Engineer: A lysine on a helix sits amid the site on our target, a histidine kinase-like ATPase domain-containing protein from Pseudonocardiaceae.

The target sequence: MDSSDEPPSAPANLSLELHEHTPPLAALRRRISEVFGDLSQDLIEDVQLAVTELVSNAYDHGLHPRRLRLRRVEVSRRLRVEVDDASPNQPVLGRSRISATRGRGLIIVDKIAEDWGVVRRSIGKTVWAELLFDEA

The starting antibody Fv: VH: QVQLQESGPGLVKPSETLSLTCAVSGYSISSFLILGWIRQPPGKGLEWIGSILPEGRTYYNPSLKSRVTISVDTSKNQFSLKLSSVTAADTAVYYCAGSTAETPNSLNWGQGTLVTVSS VL: QSVLTQPPSVSAAPGQKVTISCSGSSSNIGSYSVSWYQQLPGTAPKRLIYDNNKRASGIPDRFSGSKSGTSATLGITGLQTGDEADYYCGTWLPRFRWVFGGGTKLEIK

The predicted pose of the binder on its target:
Amino acid sequence: MDSSDEPPSAPANLSLELHEHTPPLAALRRRISEVFGDLSQDLIEDVQLAVTELVSNAYDHGLHPRRLRLRRVEVSRRLRVEVDDASPNQPVLGRSRISATRGRGLIIVDKIAEDWGVVRRSIGKTVWAELLFDEA
Amino acid sequence: QVQLQESGPGLVKPSETLSLTCAVSGYSISSFLILGWIRQPPGKGLEWIGSILPEGRTYYNPSLKSRVTISVDTSKNQFSLKLSSVTAADTAVYYCAGSTAETPNSLNWGQGTLVTVSS
Amino acid sequence: QSVLTQPPSVSAAPGQKVTISCSGSSSNIGSYSVSWYQQLPGTAPKRLIYDNNKRASGIPDRFSGSKSGTSATLGITGLQTGDEADYYCGTWLPRFRWVFGGGTKLEIK
């Protein structure tokens, strides 16, 4: 992870390239708590859970380079989690198309997110999830 | 076969804490998608109390959240419910329940245990 | 009050058919799958139908489920006295919330 100092007034967004050989889940969970500490603890925990499942999937089934992005979508009051990897192996499917090959992690994401999906890119793919946020 | 069995005191005094345990057999708790507790007051409908992932993340009914704690002990293949500051309104049959990843939208139910809150 | 509305009771004679409705909204039944549970007198609820229309293991084909828009229906044909029970619809909402209808008592007369 290589994020620099965030300015005091900057929007609470996070973008990290994931260079580690194994998923740095504890560090990612800590960083989420730091950047999004104004959100309710329940939402922070669900975001951490979604990140854990999506990043683990990118390590277990994806290819370098990998990137994690989180951003607030204020108009819809959602936090958007995006994980990129270089593997093009999965079709672009909506929420209703969960395959058995995706394992338990995507079932968890499906159950906590308002919406999620896969976007194929020119190189690789993005798996994304949006969680409706309520402030504590 | 997946089996869930509730245990705990059937009588609890007002203002005390209701405490129940669900023993799971025929399946590892760590292999469940989600576990939880549901109650049914006599002659009334089903009310969700809360849910827990095997790794410990909890989700609670907002109407009960201030009084409820659900926990899991994977080494004992058990999970538990504590409901504090009980009143007569908490008298109900308490069910433990859970879903597996194979049928994530389907509940496996325990047998239920009546807990009466009375002086 | 339950966010899923069921009639309090329905009745029919042995051999007849009955339907039990479950009415919700776009935020529940309209978006998420419906399940049905049978609760025989003095017993725990038992899975009947999940994912709108799939029968649980061991459930005879005279039980059926369907969903249209924001409503779901449990159908029972060839009614037997042993079908006298309370029937609950349910659905999952985001963040692992289990939501149930108020229940329908089926009386066999």
């Amino acid at each position: 992870m290589d994020s620099s100092d965030e300015p005091p007034s900057a929007p609470a967004n996070l973008s990290l390239e994931l260079h580690e050989h194994t998923p740095p889940l504890a560090a990612l969970r800590r960083r989420i708590s730091e950047v999004f500490g104004d959100l309710s603890q329940d939402l922070i925990e669900d975001v951490q859970l979604a990140v854990t499942e999506l990043v683990s999937n990118a390590y277990d089934h994806g290819l370098h380079p990998r990137r994690l992005r989180l951003r607030r979508v204020e108009v819809s009051r959602r936090l958007r989690v995006e994980v990129d990897d270089a593997s093009p192996n999965q079709p672009v499917l909506g929420r209703s198309r969960i395959s058995a090959t995706r394992g338990r992690g995507l079932i968890i994401v499906d159950k906590i997110a308002e919406d999620w999906g896969v976007v194929r890119r020119s190189i690789g793919k993005t798996v994304w999830a949006e969680l409706l946020f309520d402030e504590a | 076969q997946v089996q869930l069995q509730e245990s705990g005191p059937g009588l609890v005094k007002p203002s005390e804490t209701l405490s129940l345990t669900c023993a799971v057999s025929g399946y590892s708790i760590s292999s469940f998608l989600i576990l939880g507790w549901i109650r049914q007051p006599p002659g009334k409908g089903l009310e969700w109390i809360g849910s827990i992932l095997p790794e410990g993340r909890t989700y609670y009914n907002p109407s009960l959240k201030s009084r409820v704690t659900i926990s899991v002990d994977t080494s004992k293949n058990q999970f538990s419910l504590k409901l504090s500051s009980v009143t007569a309104a908490d008298t109900a049959v308490y069910y433990c329940a859970g879903s597996t990843a194979e049928t994530p939208n389907s509940l496996n139910w325990g047998q239920g245990t009546l807990v009466t809150v009375s002086s | 009050q339950s966010v899923l509305t069921q009639p309090p009771s329905v009745s029919a004679a042995p051999g007849q058919k009955v339907t039990i409705s479950c009415s919700g909204s776009s935020s529940n039944i309209g978006s998420y799958s419906v399940s049905w549970y049978q609760q025989l007198p003095g017993t725990a609820p038992k899975r009947l139908i999940y994912d709108n229309n799939k029968r649980a293991s061991g459930i005879p084909d005279r039980f059926s489920g369907s969903k249209s828009g924001t409503s779901a229906t449990l159908g029972i044909t060839g009614l037997q006295t042993g079908d006298e029970a309370d029937y609950y619809c349910g659905t999952w909402l985001p963040r692992f919330r289990w939501v149930f209808g108020g229940g329908t008592k089926l009386e066999i007369k």

How do they meet?

Analyst: All structures and binding outcomes here come from computation, not measurement. Numbering is sequential along each chain; H: and L: mark the heavy and light chains, and target residues have no prefix. That lysine, Lys111, meets CDR-H3 and CDR-L3, while CDR-H2 faces the acidic Asp42, Glu45 and Asp46 on another helix.

Engineer: What happens with H:L53G and L:L93F?

Analyst: Predicted binding is sharply reduced. Glycine removes the CDR-H2 leucine's packing against Leu49, and H:Glu55 loses its salt bridge to Arg104. Position L:93 only grazes Lys111 either way, so the glycine seems the likelier cause.

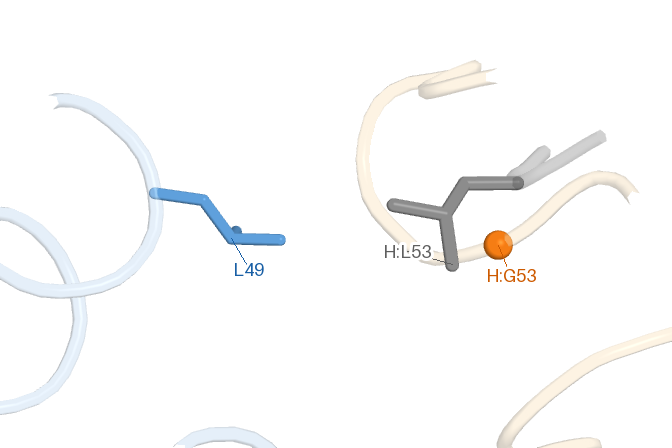
H:L53G near Leu49, with the old side chain gray, the new residue orange and the target blue. In every panel, a dashed line is a polar contact in that particular model; the text goes by what most predictions agree on, which may be fewer bonds.

Engineer: And H:R57V with L:F96V?

Analyst: That variant ranks far worse. In CDR-H2, H:Arg57 forms salt bridges with Asp42, Glu45 and Asp46, which valine cannot do. In CDR-L3, L:Phe96 rests against Lys111 and Ile112, which valine hardly reaches. Either loss could matter.

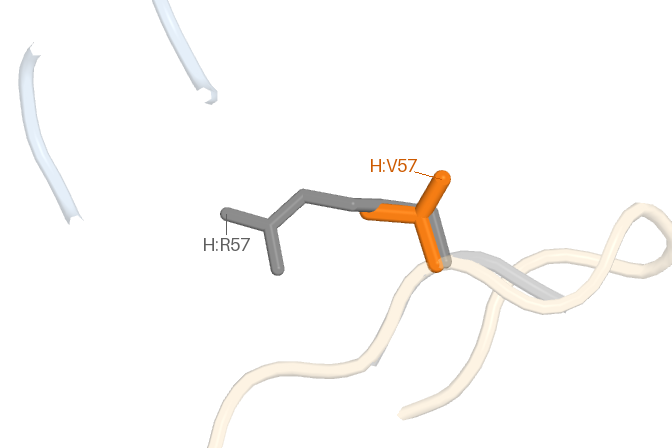
H:R57V, with the old binder laid onto the new pose and no target residue near enough to draw.

Engineer: What about H:R57N with H:N105V?

Analyst: The modelled interaction gets weaker. Asparagine is polar but uncharged, and the arginine's salt bridges disappear. Valine removes a CDR-H3 hydrogen bond to Lys111, and the pose shifts.

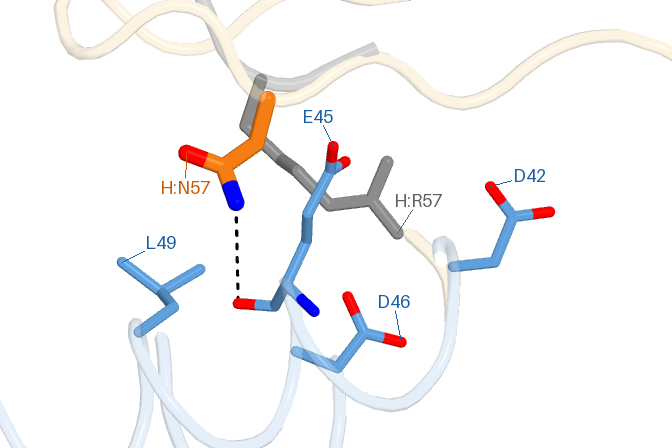
H:R57N beside Asp42, Glu45, Asp46 and Leu49.

Engineer: How do H:Y59I and L:Y32D fare?

Analyst: They are predicted to be harmful. Isoleucine loses the CDR-H2 tyrosine's hydrogen bond and packing with Asp46. In CDR-L1, aspartate replaces an unengaged tyrosine and pairs with Lys111, but nearby Asp110 may repel it.

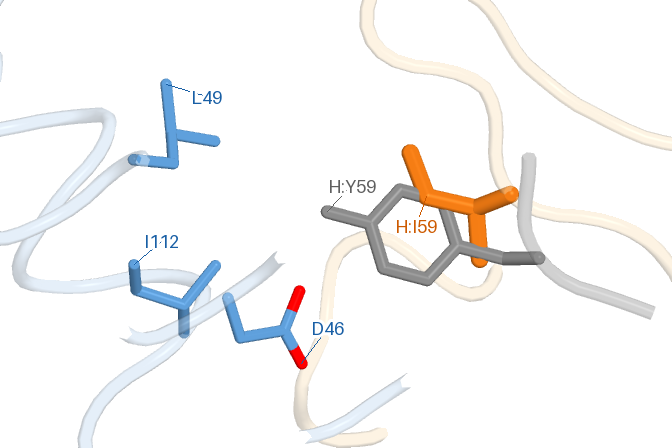
H:Y59I with Asp46, Leu49 and Ile112.

Engineer: Suppose we take H:E55Y and L:F96E?

Analyst: The variant ranks far worse, and its placement is too uncertain to read contacts from. It removes Arg104's acidic partner and puts a charge where a ring lies against Ile112, both plausible costs.

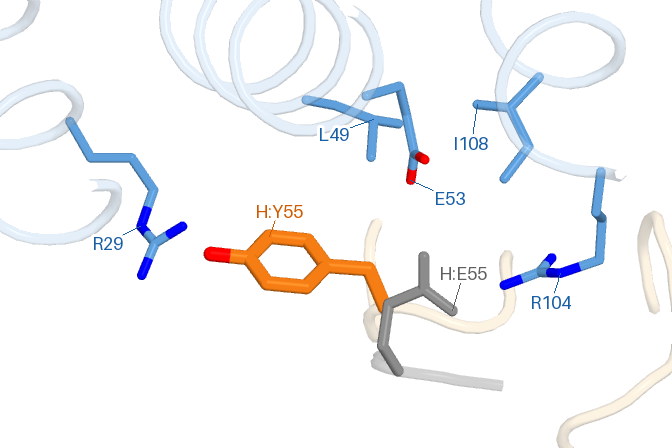
H:E55Y laid onto the earlier pose, near Leu49, Glu53 and Arg104.

Engineer: What do H:L33F and L:F96G do?

Analyst: The modelled interaction gets much weaker. In CDR-H1, phenylalanine keeps the leucine's contact with Ile107 and adds Arg104. Glycine makes a backbone hydrogen bond to Lys111 but gives up the ring's packing. Contacts from H:Leu53 to Leu49 and the H:Arg57 salt bridge to Asp42 also go, and the losses apparently outweigh the gains.

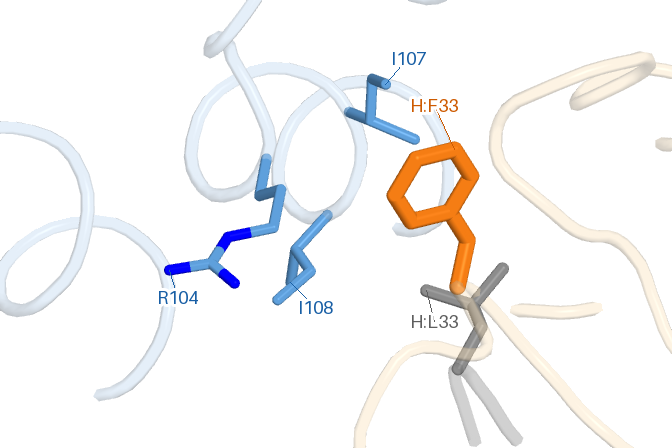
H:L33F beside Arg104, Ile107 and Ile108.

Engineer: And H:R57S with H:P104I?

Analyst: Predicted binding is greatly reduced. Isoleucine in CDR-H3 touches Ile107 as proline does, whereas serine abandons the acidic patch. That points toward the missing arginine, even though L:Arg95 picks up Asp42.

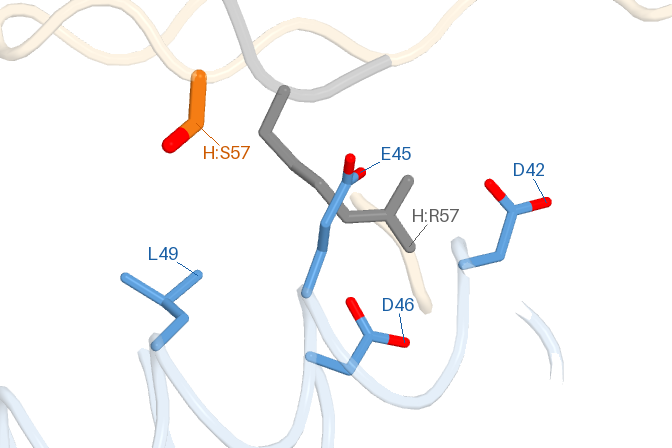
H:R57S with Asp42, Glu45, Asp46 and Leu49.

Engineer: How about H:E55Y with L:L93S?

Analyst: It ranks worse. Tyrosine trades the Arg104 salt bridge for packing against Leu49, which H:Leu53 loses. Serine, like the leucine it replaces, only brushes Lys111. The lost charge pair may be the cost.

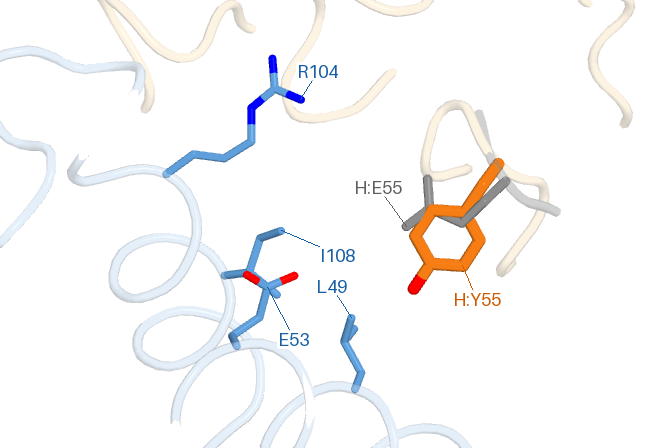
H:E55Y among Leu49, Glu53, Arg104 and Ile108.

Engineer: What comes of H:L33Y and H:L53W?

Analyst: They are predicted to be very harmful, and no reliable pose emerges. The original leucines lie against Ile107 and Leu49. Large rings might crowd that space, but there are no contacts to confirm it.

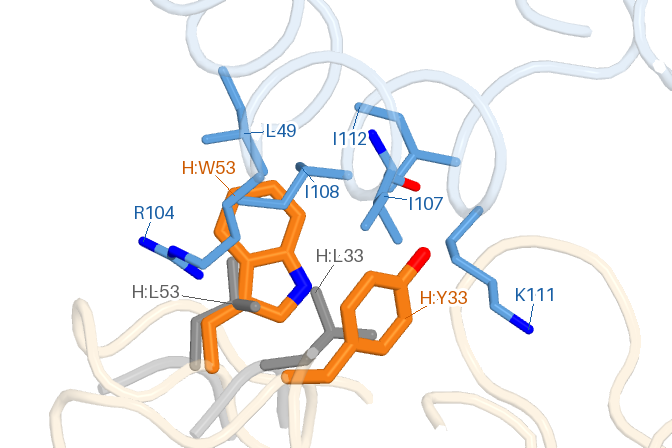
H:L33Y and H:L53W laid onto the earlier pose, near Leu49, Ile107 and Ile108.

Engineer: And H:L53E with L:P94L?

Analyst: This ranks far worse, with no dependable pose. Glutamate brings charge to a position facing hydrophobic Leu49, which is probably unfavorable. The replaced CDR-L3 proline only skims Lys111 through Glu114.

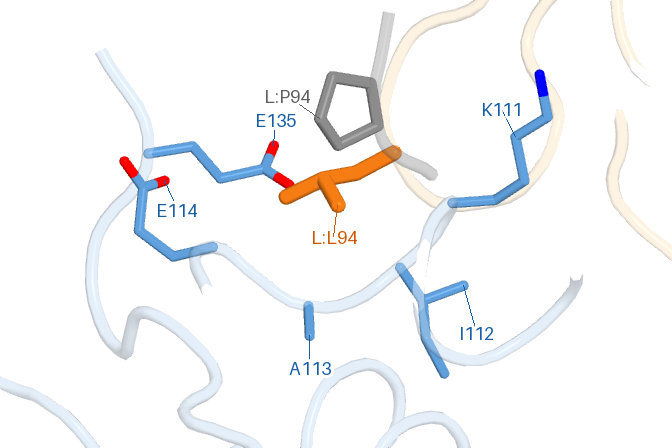
L:P94L near Lys111, Ile112, Ala113 and Glu114.

Engineer: What about L:R95N with L:F96Q?

Analyst: Predicted binding is much reduced, and the new contacts are uncertain. These substitutions remove the CDR-L3 arginine that pairs with Asp46 and the ring that covers Lys111 and Ile112. Neutral amides offer neither the charge nor the hydrophobic surface.

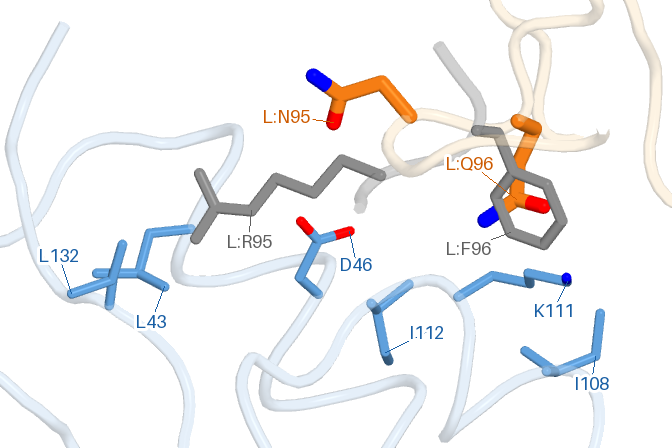
L:R95N and L:F96Q with Asp46, Lys111 and Ile112.

Engineer: How do L:S31R and L:Y32N fare?

Analyst: Predicted binding is improved, and this variant becomes the baseline. Neither original CDR-L1 residue holds a steady contact. Arginine now donates hydrogen bonds to the backbone of Asp110, Ala113 and Glu114, while asparagine stays unengaged. The arginine's reach is the likely reason, though the pair is not separated. Meanwhile, H:Leu53 eases off Leu49.

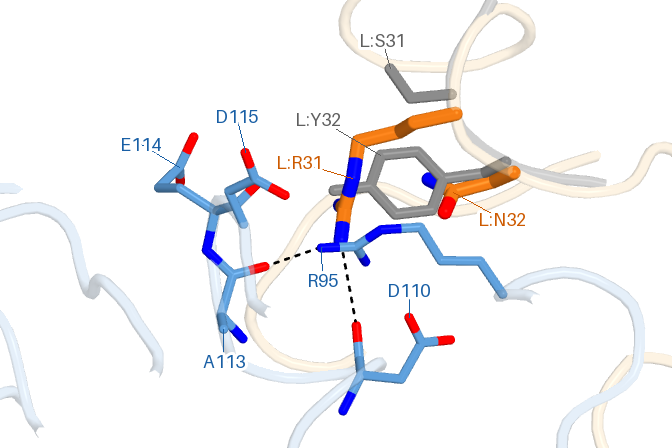
L:S31R and L:Y32N near Asp110, Ala113 and Glu114, with the old binder laid onto the new pose.

Engineer: From there, what do H:L53F and L:R95G do?

Analyst: The modelled interaction gets far weaker. Phenylalanine turns a glancing contact with Leu49 into packing against Leu49 and Ile108, but H:Arg57 loses its Asp42 salt bridge. Glycine keeps the backbone hydrogen bond to Lys111 while losing Asp46 and Leu132. Either substitution could be responsible.

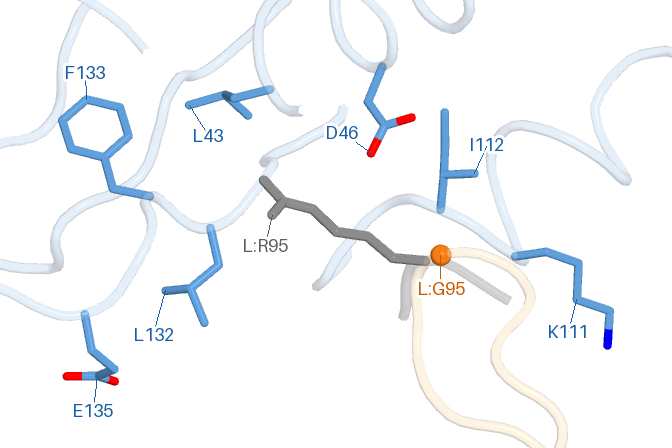
L:R95G with Asp46, Lys111 and Leu132.

Engineer: And H:S31D with H:A101F?

Analyst: The modelled interaction gets stronger, so both join the baseline. Serine in CDR-H1 and alanine in CDR-H3 scarcely reach the target. Aspartate now forms a salt bridge with Arg104, and phenylalanine lies across Arg104, Ile107 and Ile108. Complementary charge and hydrophobic cover may both contribute.

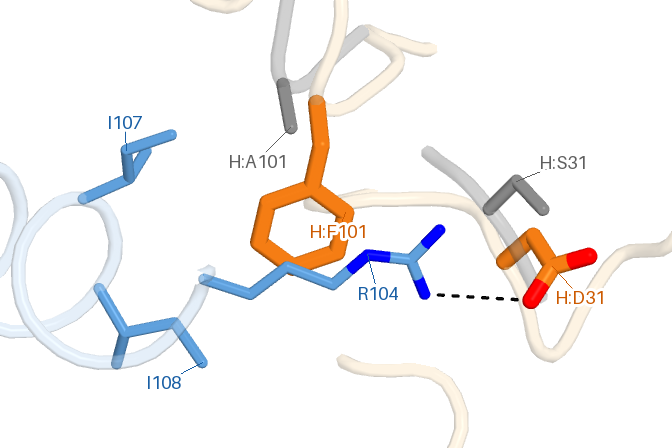
H:A101F and H:S31D beside Arg104, Ile107 and Ile108.

Engineer: What happens with L:P94L and L:R95G?

Analyst: Predicted binding is essentially unchanged, and the baseline stays. Glycine loses salt bridges to Asp46 and Asp134 but retains the backbone bond to Lys111. Leucine adds Ile112 to the proline's contacts with Ala113 and Glu114, which might compensate.

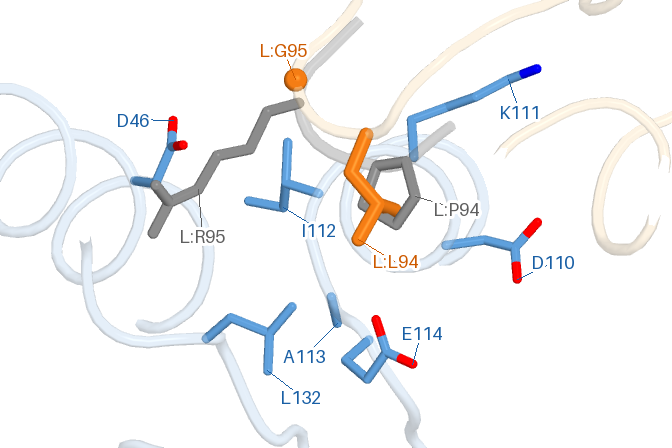
L:R95G and L:P94L near Asp46, Lys111, Ile112 and Ala113.

Engineer: How about H:S99A with L:R95G?

Analyst: The pair is predicted to be harmless but brings no gain, so it is not kept. Position H:99 in CDR-H3 has no lasting contact either way, and glycine again keeps only the backbone bond. The contacts do not explain why losing the salt bridges costs so little. L:Arg95 appears dispensable here, which casts suspicion on H:L53F earlier, although that baseline differs.

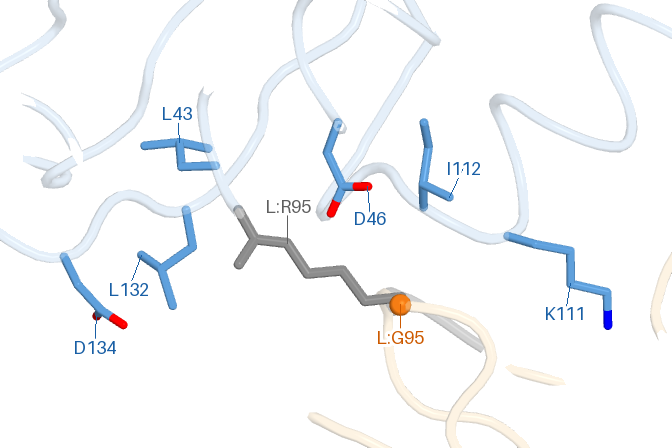
L:R95G with Asp46, Lys111, Leu132 and Asp134.

Engineer: Which design is best overall?

Analyst: The one carrying L:S31R, L:Y32N, H:S31D and H:A101F. It ranks far better than the start and has a confidently predicted interface.

Its sequence: VH: QVQLQESGPGLVKPSETLSLTCAVSGYSISDFLILGWIRQPPGKGLEWIGSILPEGRTYYNPSLKSRVTISVDTSKNQFSLKLSSVTAADTAVYYCAGSTFETPNSLNWGQGTLVTVSS VL: QSVLTQPPSVSAAPGQKVTISCSGSSSNIGRNSVSWYQQLPGTAPKRLIYDNNKRASGIPDRFSGSKSGTSATLGITGLQTGDEADYYCGTWLPRFRWVFGGGTKLEIK

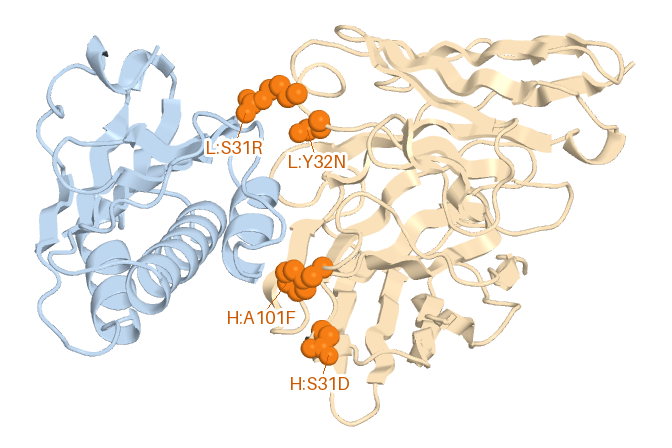
The final complex, with the target pale blue, the binder pale orange and the substituted side chains as orange spheres.

Engineer: So what does this target want from a binder?

Analyst: The predictions favor matched charges around a hydrophobic middle, though paired substitutions make each residue's share an inference. The acidic helix suits a long, positive side chain at H:57, supported by H:Tyr59 hydrogen bonding to Asp46 and framework H:Lys65 pairing with Asp42.

Along Arg104 to Ile112, they favor an acid at H:31, aromatic rings at H:101 and L:96, and a hydrogen-bonding partner for Lys111 at H:105. Arginine at L:31 reaches the Glu114 backbone, although it sits near the target's positive Arg78 and Arg95.

Avoid replacing H:Arg57, H:Glu55 or L:Phe96, enlarging H:Leu33, or swapping H:Leu53 for glycine, an acid or a ring, since every variant doing so ranks worse. Be wary, too, of judging a side chain by its contacts alone: L:Arg95 looks central, yet variants of the best design lose it with little change in predicted binding.